Biochemist: The target, biofilm development protein YmgB/AriR, has a helical leucine that both chains of this antibody Fv touch.

Target: MSDGGDFFTELHPQVAEVLGIAVLQLLAERREPSREALLEVIQVLWQEGDADLPVELAIDVLSIK

Starting Fv: VH: EVQLVESGGGLVQPGGSLRLSCAASGFTFSSGPMHWVRQAPGKGLEWVAYIRVDDGRTYYADSVKGRFTISADTSKNTAYLQMNSLRAEDTAVYYCARVELSSPSSYKIYWGQGTLVTVSS VL: DIQMTQSPSSLSASVGDRVTITCRASQSIYDYLAWYQQKPGKAPKLLIYSATSLQSGVPSRFSGSRSGTDFTLTISSLQPEDFATYYCQQIYSTPWTFGQGTKVEIK

This is the structural model for those sequences.
Amino acid sequence: MSDGGDFFTELHPQVAEVLGIAVLQLLAERREPSREALLEVIQVLWQEGDADLPVELAIDVLSIK
Amino acid sequence: EVQLVESGGGLVQPGGSLRLSCAASGFTFSSGPMHWVRQAPGKGLEWVAYIRVDDGRTYYADSVKGRFTISADTSKNTAYLQMNSLRAEDTAVYYCARVELSSPSSYKIYWGQGTLVTVSS
Amino acid sequence: DIQMTQSPSSLSASVGDRVTITCRASQSIYDYLAWYQQKPGKAPKLLIYSATSLQSGVPSRFSGSRSGTDFTLTISSLQPEDFATYYCQQIYSTPWTFGQGTKVEIK
Repeated sequence: MSDGGDFFTELHPQVAEVLGIAVLQLLAERREPSREALLEVIQVLWQEGDADLPVELAIDVLSIK
Repeated sequence: EVQLVESGGGLVQPGGSLRLSCAASGFTFSSGPMHWVRQAPGKGLEWVAYIRVDDGRTYYADSVKGRFTISADTSKNTAYLQMNSLRAEDTAVYYCARVELSSPSSYKIYWGQGTLVTVSS
Repeated sequence: DIQMTQSPSSLSASVGDRVTITCRASQSIYDYLAWYQQKPGKAPKLLIYSATSLQSGVPSRFSGSRSGTDFTLTISSLQPEDFATYYCQQIYSTPWTFGQGTKVEIK
């Protein structure tokens, strides 16, 4: 029943790309990944403009309890 | 299941105000966006407004900027559309909508049944 | 803003016909496109999301496809309840935009 495998298989590629960019940004900043750090980075990188669905869904993924 | 129910529509004179409600159930209201979309009689669909409750971002169609305000009350699981300075061209059925992640399908789109706003003398 | 160009504006068909409706996006929206059916006096009903995914409870005679920025809704064998107006919608970015609609009429 878990788990990360099924979850990632069902994500849209564009959502996975947003999350991947956020992780790469944290690594470049030499920061430890966490839910909060990823959300912070996404907010900074995509702060301006229209609400793009892949970014919104990435935020939703990270907000799952 | 996700359910969205609009209310608050009615007849109002030009220049008047009206507040629409979108009561939500079946999801965590404090995460994810809510949208308003309208359809004038005999016309196509027009997006109106967006709110993301968890970070407070809002966006509006140019046709309603400065007149309409979208908001939410998480304690009531309800989004609102405050419509001021109403004009005849605002006459429409107003729907709320939401896009939400779904495990089997990536995401799903939910719509309410709509509430009619008539702006007429 | 992303423009959605839908064609045709109307068509006449008989029960049993194969019906094809197209939408073209003015820029890439990947597969973030939905199709709706609307009957007079009723709310739009979601048929297809993610360009090709059939909404629960929608008959399998409805299908969607994508080629680049061109999207197609197909009804494989038209039924009496399918006479309606159909809309496409991009949900990729705000403002959400819709095609102008295709009215499918009985011949």

Structural biologist: Numbering runs sequentially along each chain. None of these binders has been made or assayed; structures and outcomes alike are predictions.

Biochemist: First, heavy-chain Pro104 in CDR-H3 grazes target Glu10, while light-chain Tyr32 in CDR-L1 contacts target His12, Gln14, Leu53 and Pro54. What happens with Pro104→Thr plus Tyr32→Phe?

Structural biologist: Predicted binding improves, making this the running best. Thr104 hydrogen-bonds to Glu10's backbone; Phe32 keeps the packing but loses a hydrogen bond to Gln14. Either substitution could be responsible.

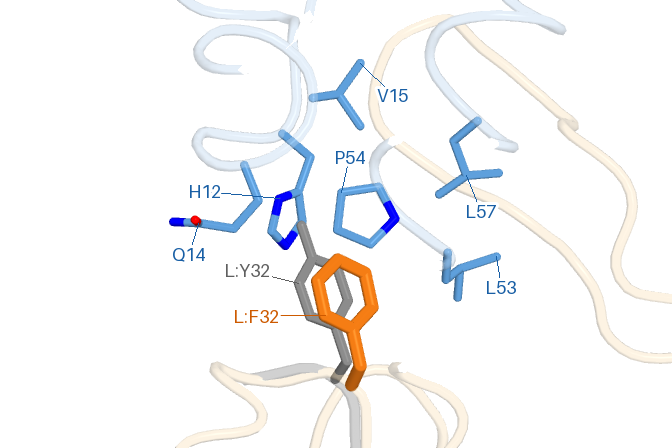
Light-chain Tyr32→Phe near target His12, Gln14, Leu53 and Pro54, with the old side chain gray, the new orange and target residues blue. Only one of the repeated predictions is pictured each time, with dashes for its possible hydrogen bonds; the text goes by what most predictions agree on, which may be fewer bonds.

Biochemist: What is your verdict on light-chain Phe32→Ile, at that same patch?

Structural biologist: Strongly unfavourable, with no reliable pose predicted. A branched side chain probably cannot replace the broad ring.

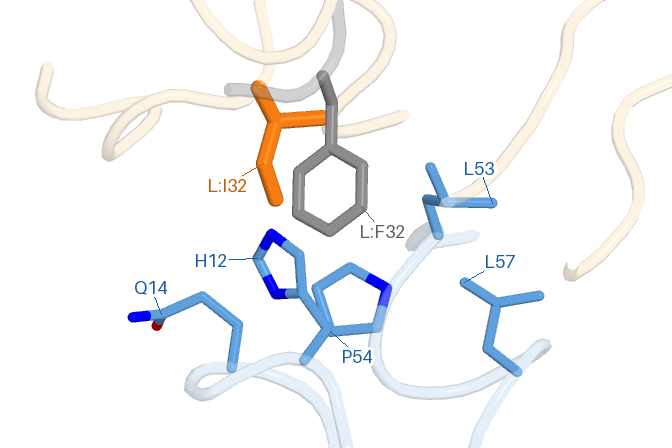
Light-chain Phe32→Ile near target His12, Gln14, Leu53 and Pro54.

Biochemist: Heavy-chain Tyr59 in CDR-H2 rests on target Gly49, Asp50 and Ala51; Leu101 in CDR-H3 meets target Asp60, Val61 and Ile64. Do Tyr59→Arg and Leu101→Lys improve affinity?

Structural biologist: No, predicted affinity plunges and the pose becomes uncertain. Despite the nearby acids, both positions may need uncharged packing.

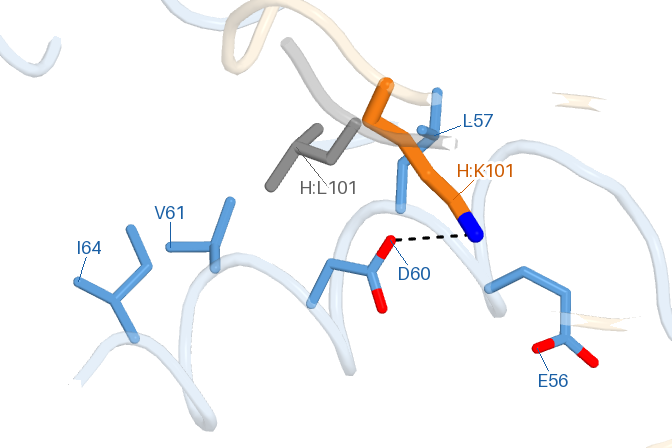
Heavy-chain Leu101→Lys near target Asp60, Val61 and Ile64.

Biochemist: Heavy-chain Tyr107 in CDR-H3 leans on target Leu57. What happens with Tyr107→Met?

Structural biologist: Predicted binding gets much weaker, with no convincing placement. Methionine is hydrophobic, so the ring's shape likely matters.

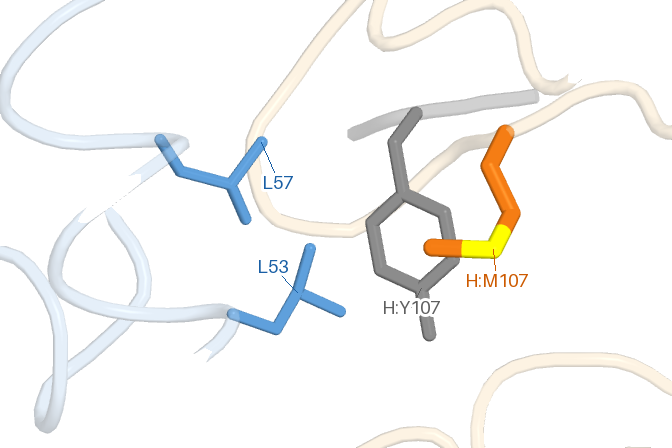
Heavy-chain Tyr107→Met near target Leu53 and Leu57.

Biochemist: Heavy-chain Arg57 in CDR-H2 forms a salt bridge with target Glu56. Your verdict on Arg57→Glu?

Structural biologist: Very unfavourable in the prediction. Glu57 finds no lasting partner, heavy-chain Arg52 loses target Ile59 and Asp60, and heavy-chain Asp55 loses target Gln43. The acidic surface probably repels the new carboxylate.

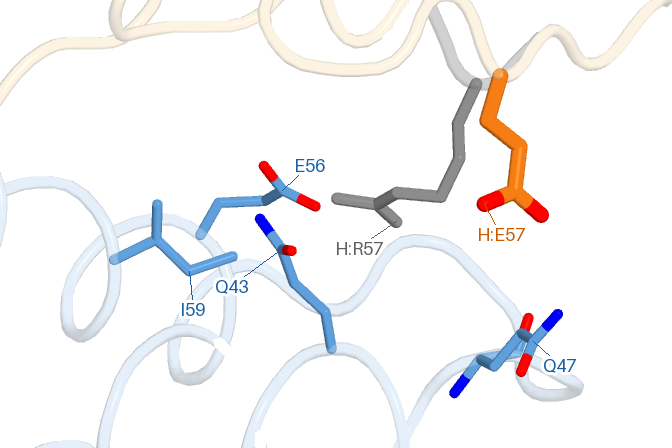
Heavy-chain Arg57→Glu near target Gln43, Gln47, Glu56 and Ile59.

Biochemist: Heavy-chain Pro33 in CDR-H1 brushes target Glu56, and light-chain Ile91 in CDR-L3 touches target Leu53. Do Pro33→Ala and Ile91→Met improve affinity?

Structural biologist: Yes, predicted affinity improves, and both carry forward. Each keeps its partner, heavy-chain Tyr107 also reaches Leu53, and heavy-chain Asp55 loses target Gln43. The pair may enclose Leu53 more snugly.

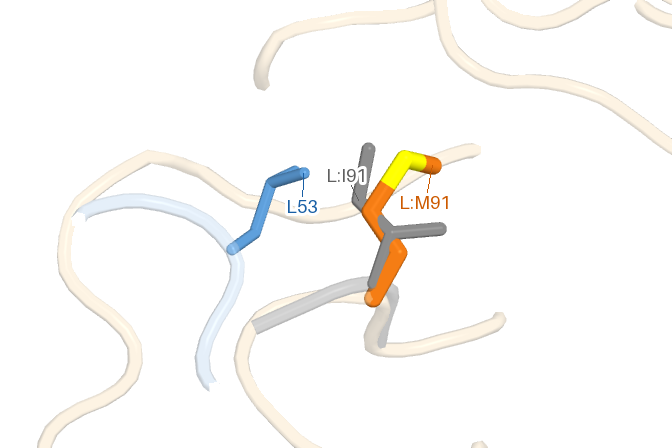
Light-chain Ile91→Met beside target Leu53.

Biochemist: Light-chain Tyr30 in CDR-L1 lies against target Gln14. What happens with Tyr30→Phe?

Structural biologist: Predicted binding is roughly unchanged, so Tyr30 stays. Phenylalanine makes the same contact, suggesting the hydroxyl adds little.

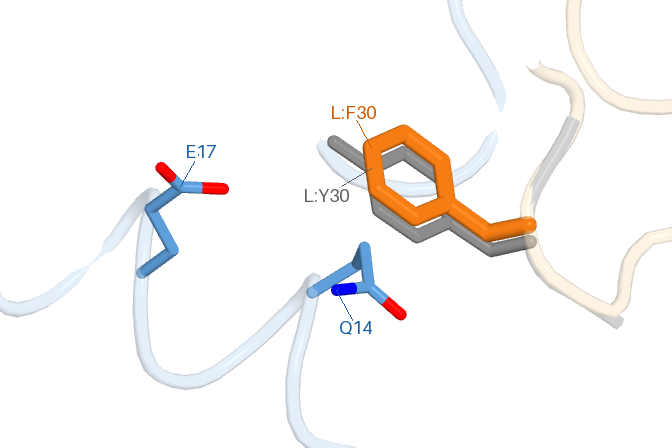
Light-chain Tyr30→Phe near target Gln14 and Glu17.

Biochemist: Heavy-chain Ala33 skims target Glu56, and Ser105 in CDR-H3 touches target Leu11. Your verdict on Ala33→Glu with Ser105→Arg?

Structural biologist: Unfavourable; predicted binding falls steeply, leaving no dependable pose. Glutamate might repel Glu56, or arginine might crowd Leu11.

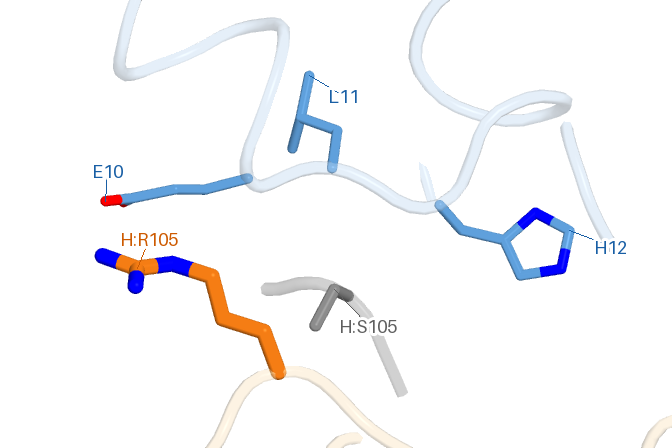
Heavy-chain Ser105→Arg, laid onto the earlier pose, near target Glu10, Leu11 and His12.

Biochemist: Light-chain Phe32 spans target His12, Gln14, Leu53 and Pro54. Tyr92 in CDR-L3 covers Pro54 and bonds backbone-to-backbone with Leu53. Do Phe32→Tyr and Tyr92→Ala improve affinity?

Structural biologist: No, predicted affinity drops. Ala92 keeps the backbone bond but loses Pro54, Tyr32 retains only Leu53 and Pro54, and heavy-chain Thr104 releases target Glu10. Thinner packing may explain it.

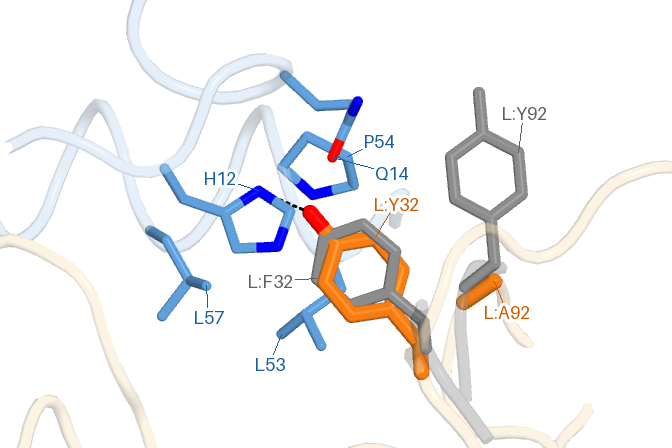
Light-chain Phe32→Tyr and Tyr92→Ala near target His12, Gln14, Leu53 and Pro54.

Biochemist: Light-chain Ser93 in CDR-L3 hydrogen-bonds to target Asp52. What happens with Ser93→His, plus Phe32→Val at the patch just described?

Structural biologist: Predicted binding gets far weaker, and no pose is trustworthy. That echoes isoleucine at 32, though the bulkier histidine may contribute.

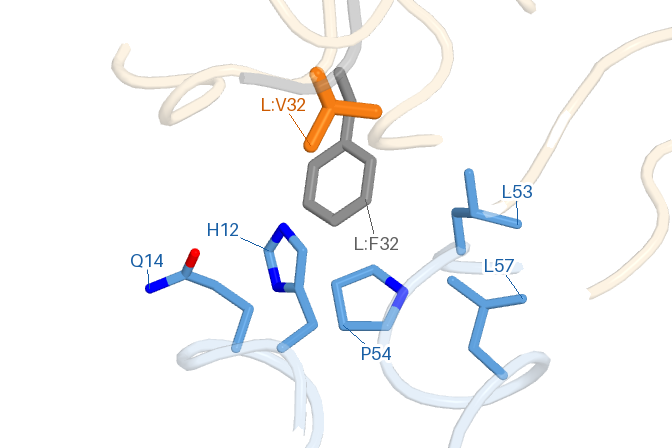
Light-chain Phe32→Val, laid onto the earlier pose, near target His12, Gln14, Leu53 and Pro54.

Biochemist: Your verdict on heavy-chain Ser105→Pro, where serine touches target Leu11?

Structural biologist: Neutral; predicted binding is flat, and serine stays. Proline only brushes target Glu10, and heavy-chain Thr104 loses its bond there, so these contacts seem dispensable.

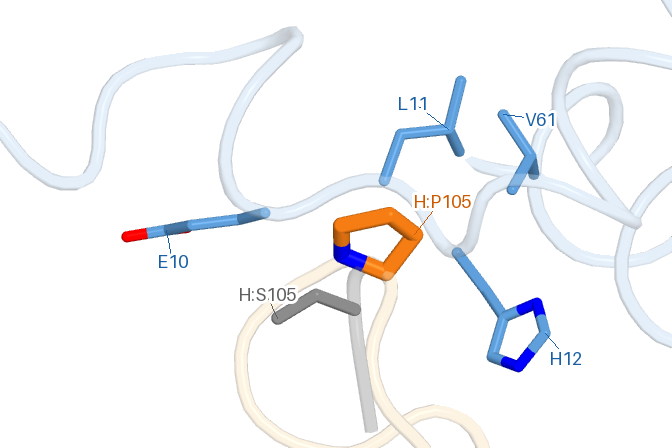
Heavy-chain Ser105→Pro near target Glu10, Leu11 and His12.

Biochemist: Heavy-chain Tyr59 lies along target Gly49, Asp50 and Ala51, hydrogen-bonding to Gly49's backbone. Does Tyr59→Leu improve affinity?

Structural biologist: Yes, predicted affinity improves, giving a new running best. Leucine keeps Asp50 and Ala51, while heavy-chain Arg57 trades its salt bridge with target Glu56 for hydrogen bonds to the target backbone at Gln47 and Gly49. The smaller side chain probably opens room for arginine.

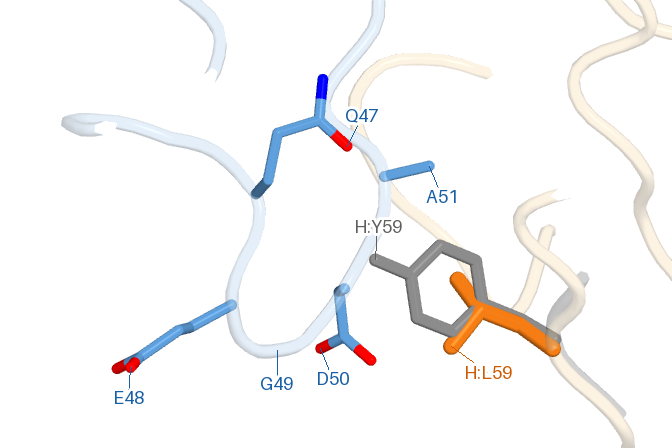
Heavy-chain Tyr59→Leu beside the target loop from Gln47 to Ala51.

Biochemist: Light-chain Tyr30 touches target Gln14, and Thr94 in CDR-L3 hydrogen-bonds to target Ala51's backbone. What happens with Tyr30→Leu and Thr94→Met?

Structural biologist: Predicted binding weakens sharply, without a credible pose. Losing either the ring or threonine's compact, polar side chain could be the cause.

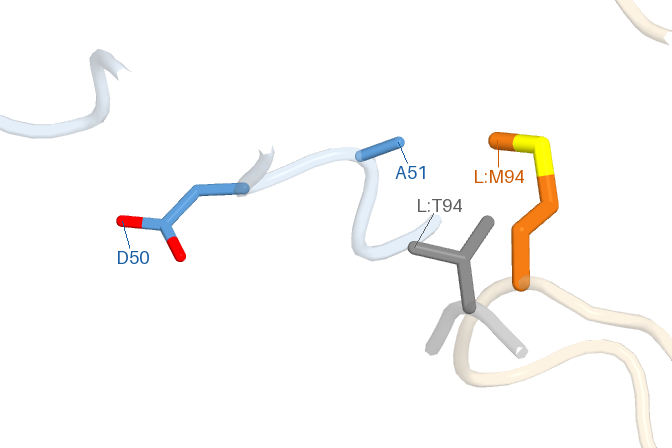
Light-chain Thr94→Met near target Asp50 and Ala51.

Biochemist: Heavy-chain Leu59 contacts target Asp50 and Ala51, and Thr104 bonds to target Glu10. Your verdict on reverting both, Leu59→Tyr and Thr104→Pro?

Structural biologist: Unfavourable; predicted binding goes down, although Pro104 meets target Phe7 and His12. Tyr59 covers target Gly49 again, and heavy-chain Arg57 leaves the loop backbone for target Glu56, consistent with the two competing for space.

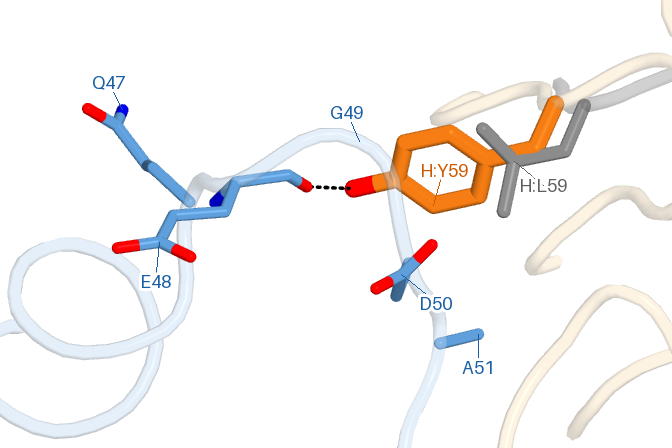
Heavy-chain Leu59→Tyr beside the target loop from Gln47 to Ala51.

Biochemist: Heavy-chain Tyr107 now touches target Leu53 and Leu57. Does Tyr107→Ser improve affinity?

Structural biologist: No, predicted affinity drops. Serine reaches only Leu57, and heavy-chain Thr104 loses target Glu10. As with methionine, the missing ring seems to matter.

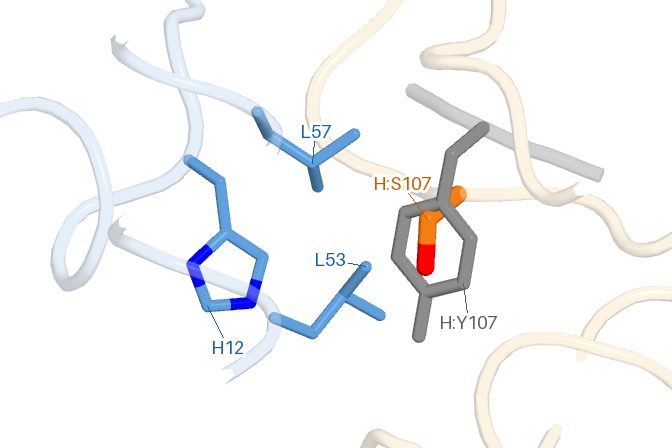
Heavy-chain Tyr107→Ser near target His12, Leu53 and Leu57.

Biochemist: Heavy-chain Glu100 in CDR-H3 has no persistent target partner. What happens with Glu100→Gln?

Structural biologist: Nothing much in the prediction, so Glu100 stays. Glutamine finds no partner either; the charge is probably too distant to count.

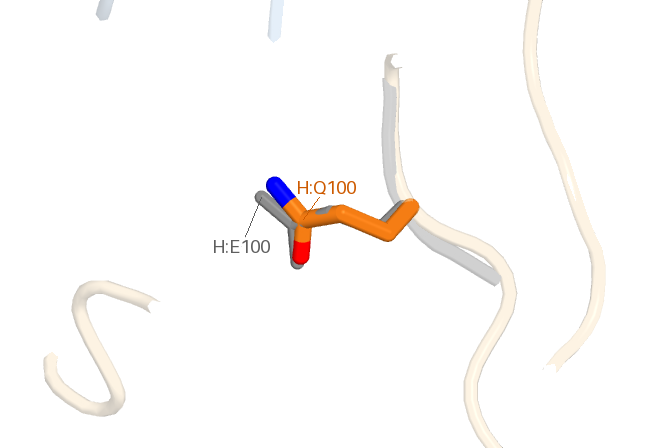
Heavy-chain Glu100→Gln, with no target residue close enough to draw.

Biochemist: Heavy-chain Tyr50 in CDR-H2 contacts target Ala51 and hydrogen-bonds to target Glu56; light-chain Tyr92 engages target Leu53 and Pro54. Your verdict on Tyr50→Arg with Tyr92→Glu?

Structural biologist: Unfavourable; predicted binding declines. Arg50 forms a salt bridge with Glu56 but loses Ala51, and heavy-chain Arg52 and Arg57 lose bonds to the target backbone. Glu92 gives up Pro54 and sits near target Asp52. Lost packing and repulsion plausibly outweigh the new bridge.

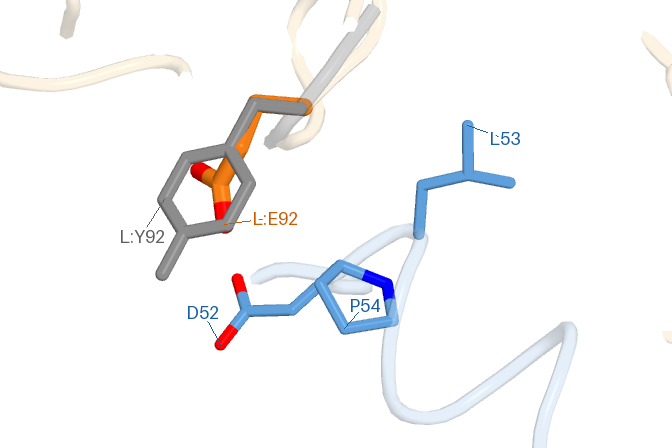
Light-chain Tyr92→Glu near target Asp52, Leu53 and Pro54.

Biochemist: Light-chain Asp31 in CDR-L1 rests against target His12 and hydrogen-bonds to it. Does Asp31→Glu improve affinity?

Structural biologist: No, predicted affinity is steady, and Asp31 stays. Glutamate keeps the hydrogen bond, so either length apparently serves.

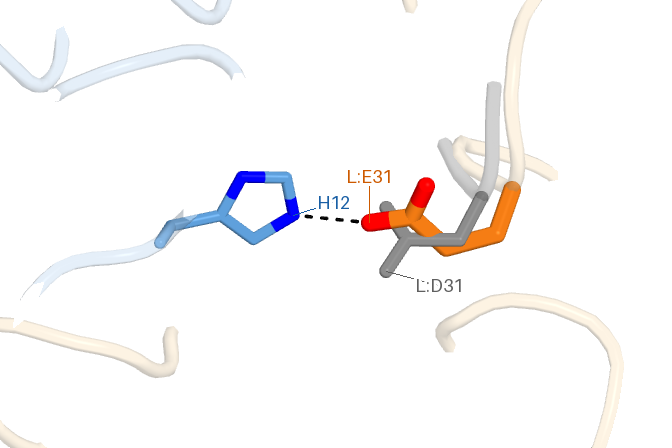
Light-chain Asp31→Glu beside target His12.

Biochemist: Which design is best overall?

Structural biologist: The one from the Tyr59→Leu step, carrying heavy-chain Ala33, Leu59 and Thr104 with light-chain Phe32 and Met91. It is predicted to bind far better than the start, with moderate confidence in the interface.

Final Fv: VH: EVQLVESGGGLVQPGGSLRLSCAASGFTFSSGAMHWVRQAPGKGLEWVAYIRVDDGRTLYADSVKGRFTISADTSKNTAYLQMNSLRAEDTAVYYCARVELSSTSSYKIYWGQGTLVTVSS VL: DIQMTQSPSSLSASVGDRVTITCRASQSIYDFLAWYQQKPGKAPKLLIYSATSLQSGVPSRFSGSRSGTDFTLTISSLQPEDFATYYCQQMYSTPWTFGQGTKVEIK

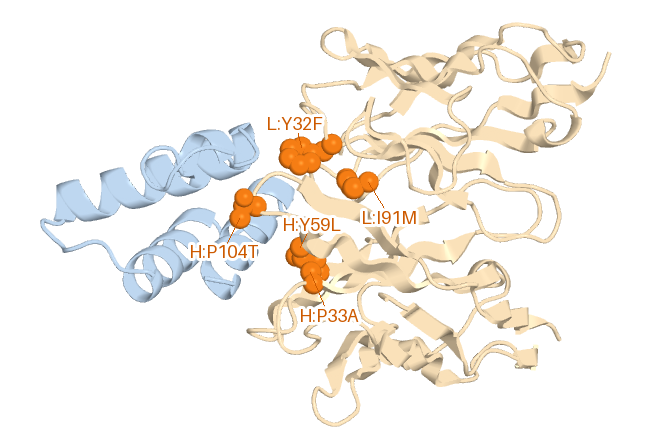
The final complex, with the target pale blue, the binder pale orange and side chains differing from the start as orange spheres.

Biochemist: So what does this target want?

Structural biologist: The predictions favor hydrophobic cover over target Leu53, Pro54 and Leu57: aromatic rings at light-chain 32 and heavy-chain 107, and probably light-chain Tyr92 and Met91 with heavy-chain Leu101, though those three were only changed in pairs.

Around that core, heavy-chain Tyr50 and Arg52 engage target Glu56, with Arg52 also reaching Asp60. The target's Gln47–Asp52 loop suits heavy-chain Arg57 beside the smaller Leu59, plus small polar residues at light-chain 93 and 94. Light-chain 30 and 31 and heavy-chain 100 and 105 tolerate modest changes.

Avoid removing the central rings, placing acids near target Glu56 or Asp52, or swapping packing residues for positive charges just because the target is acidic.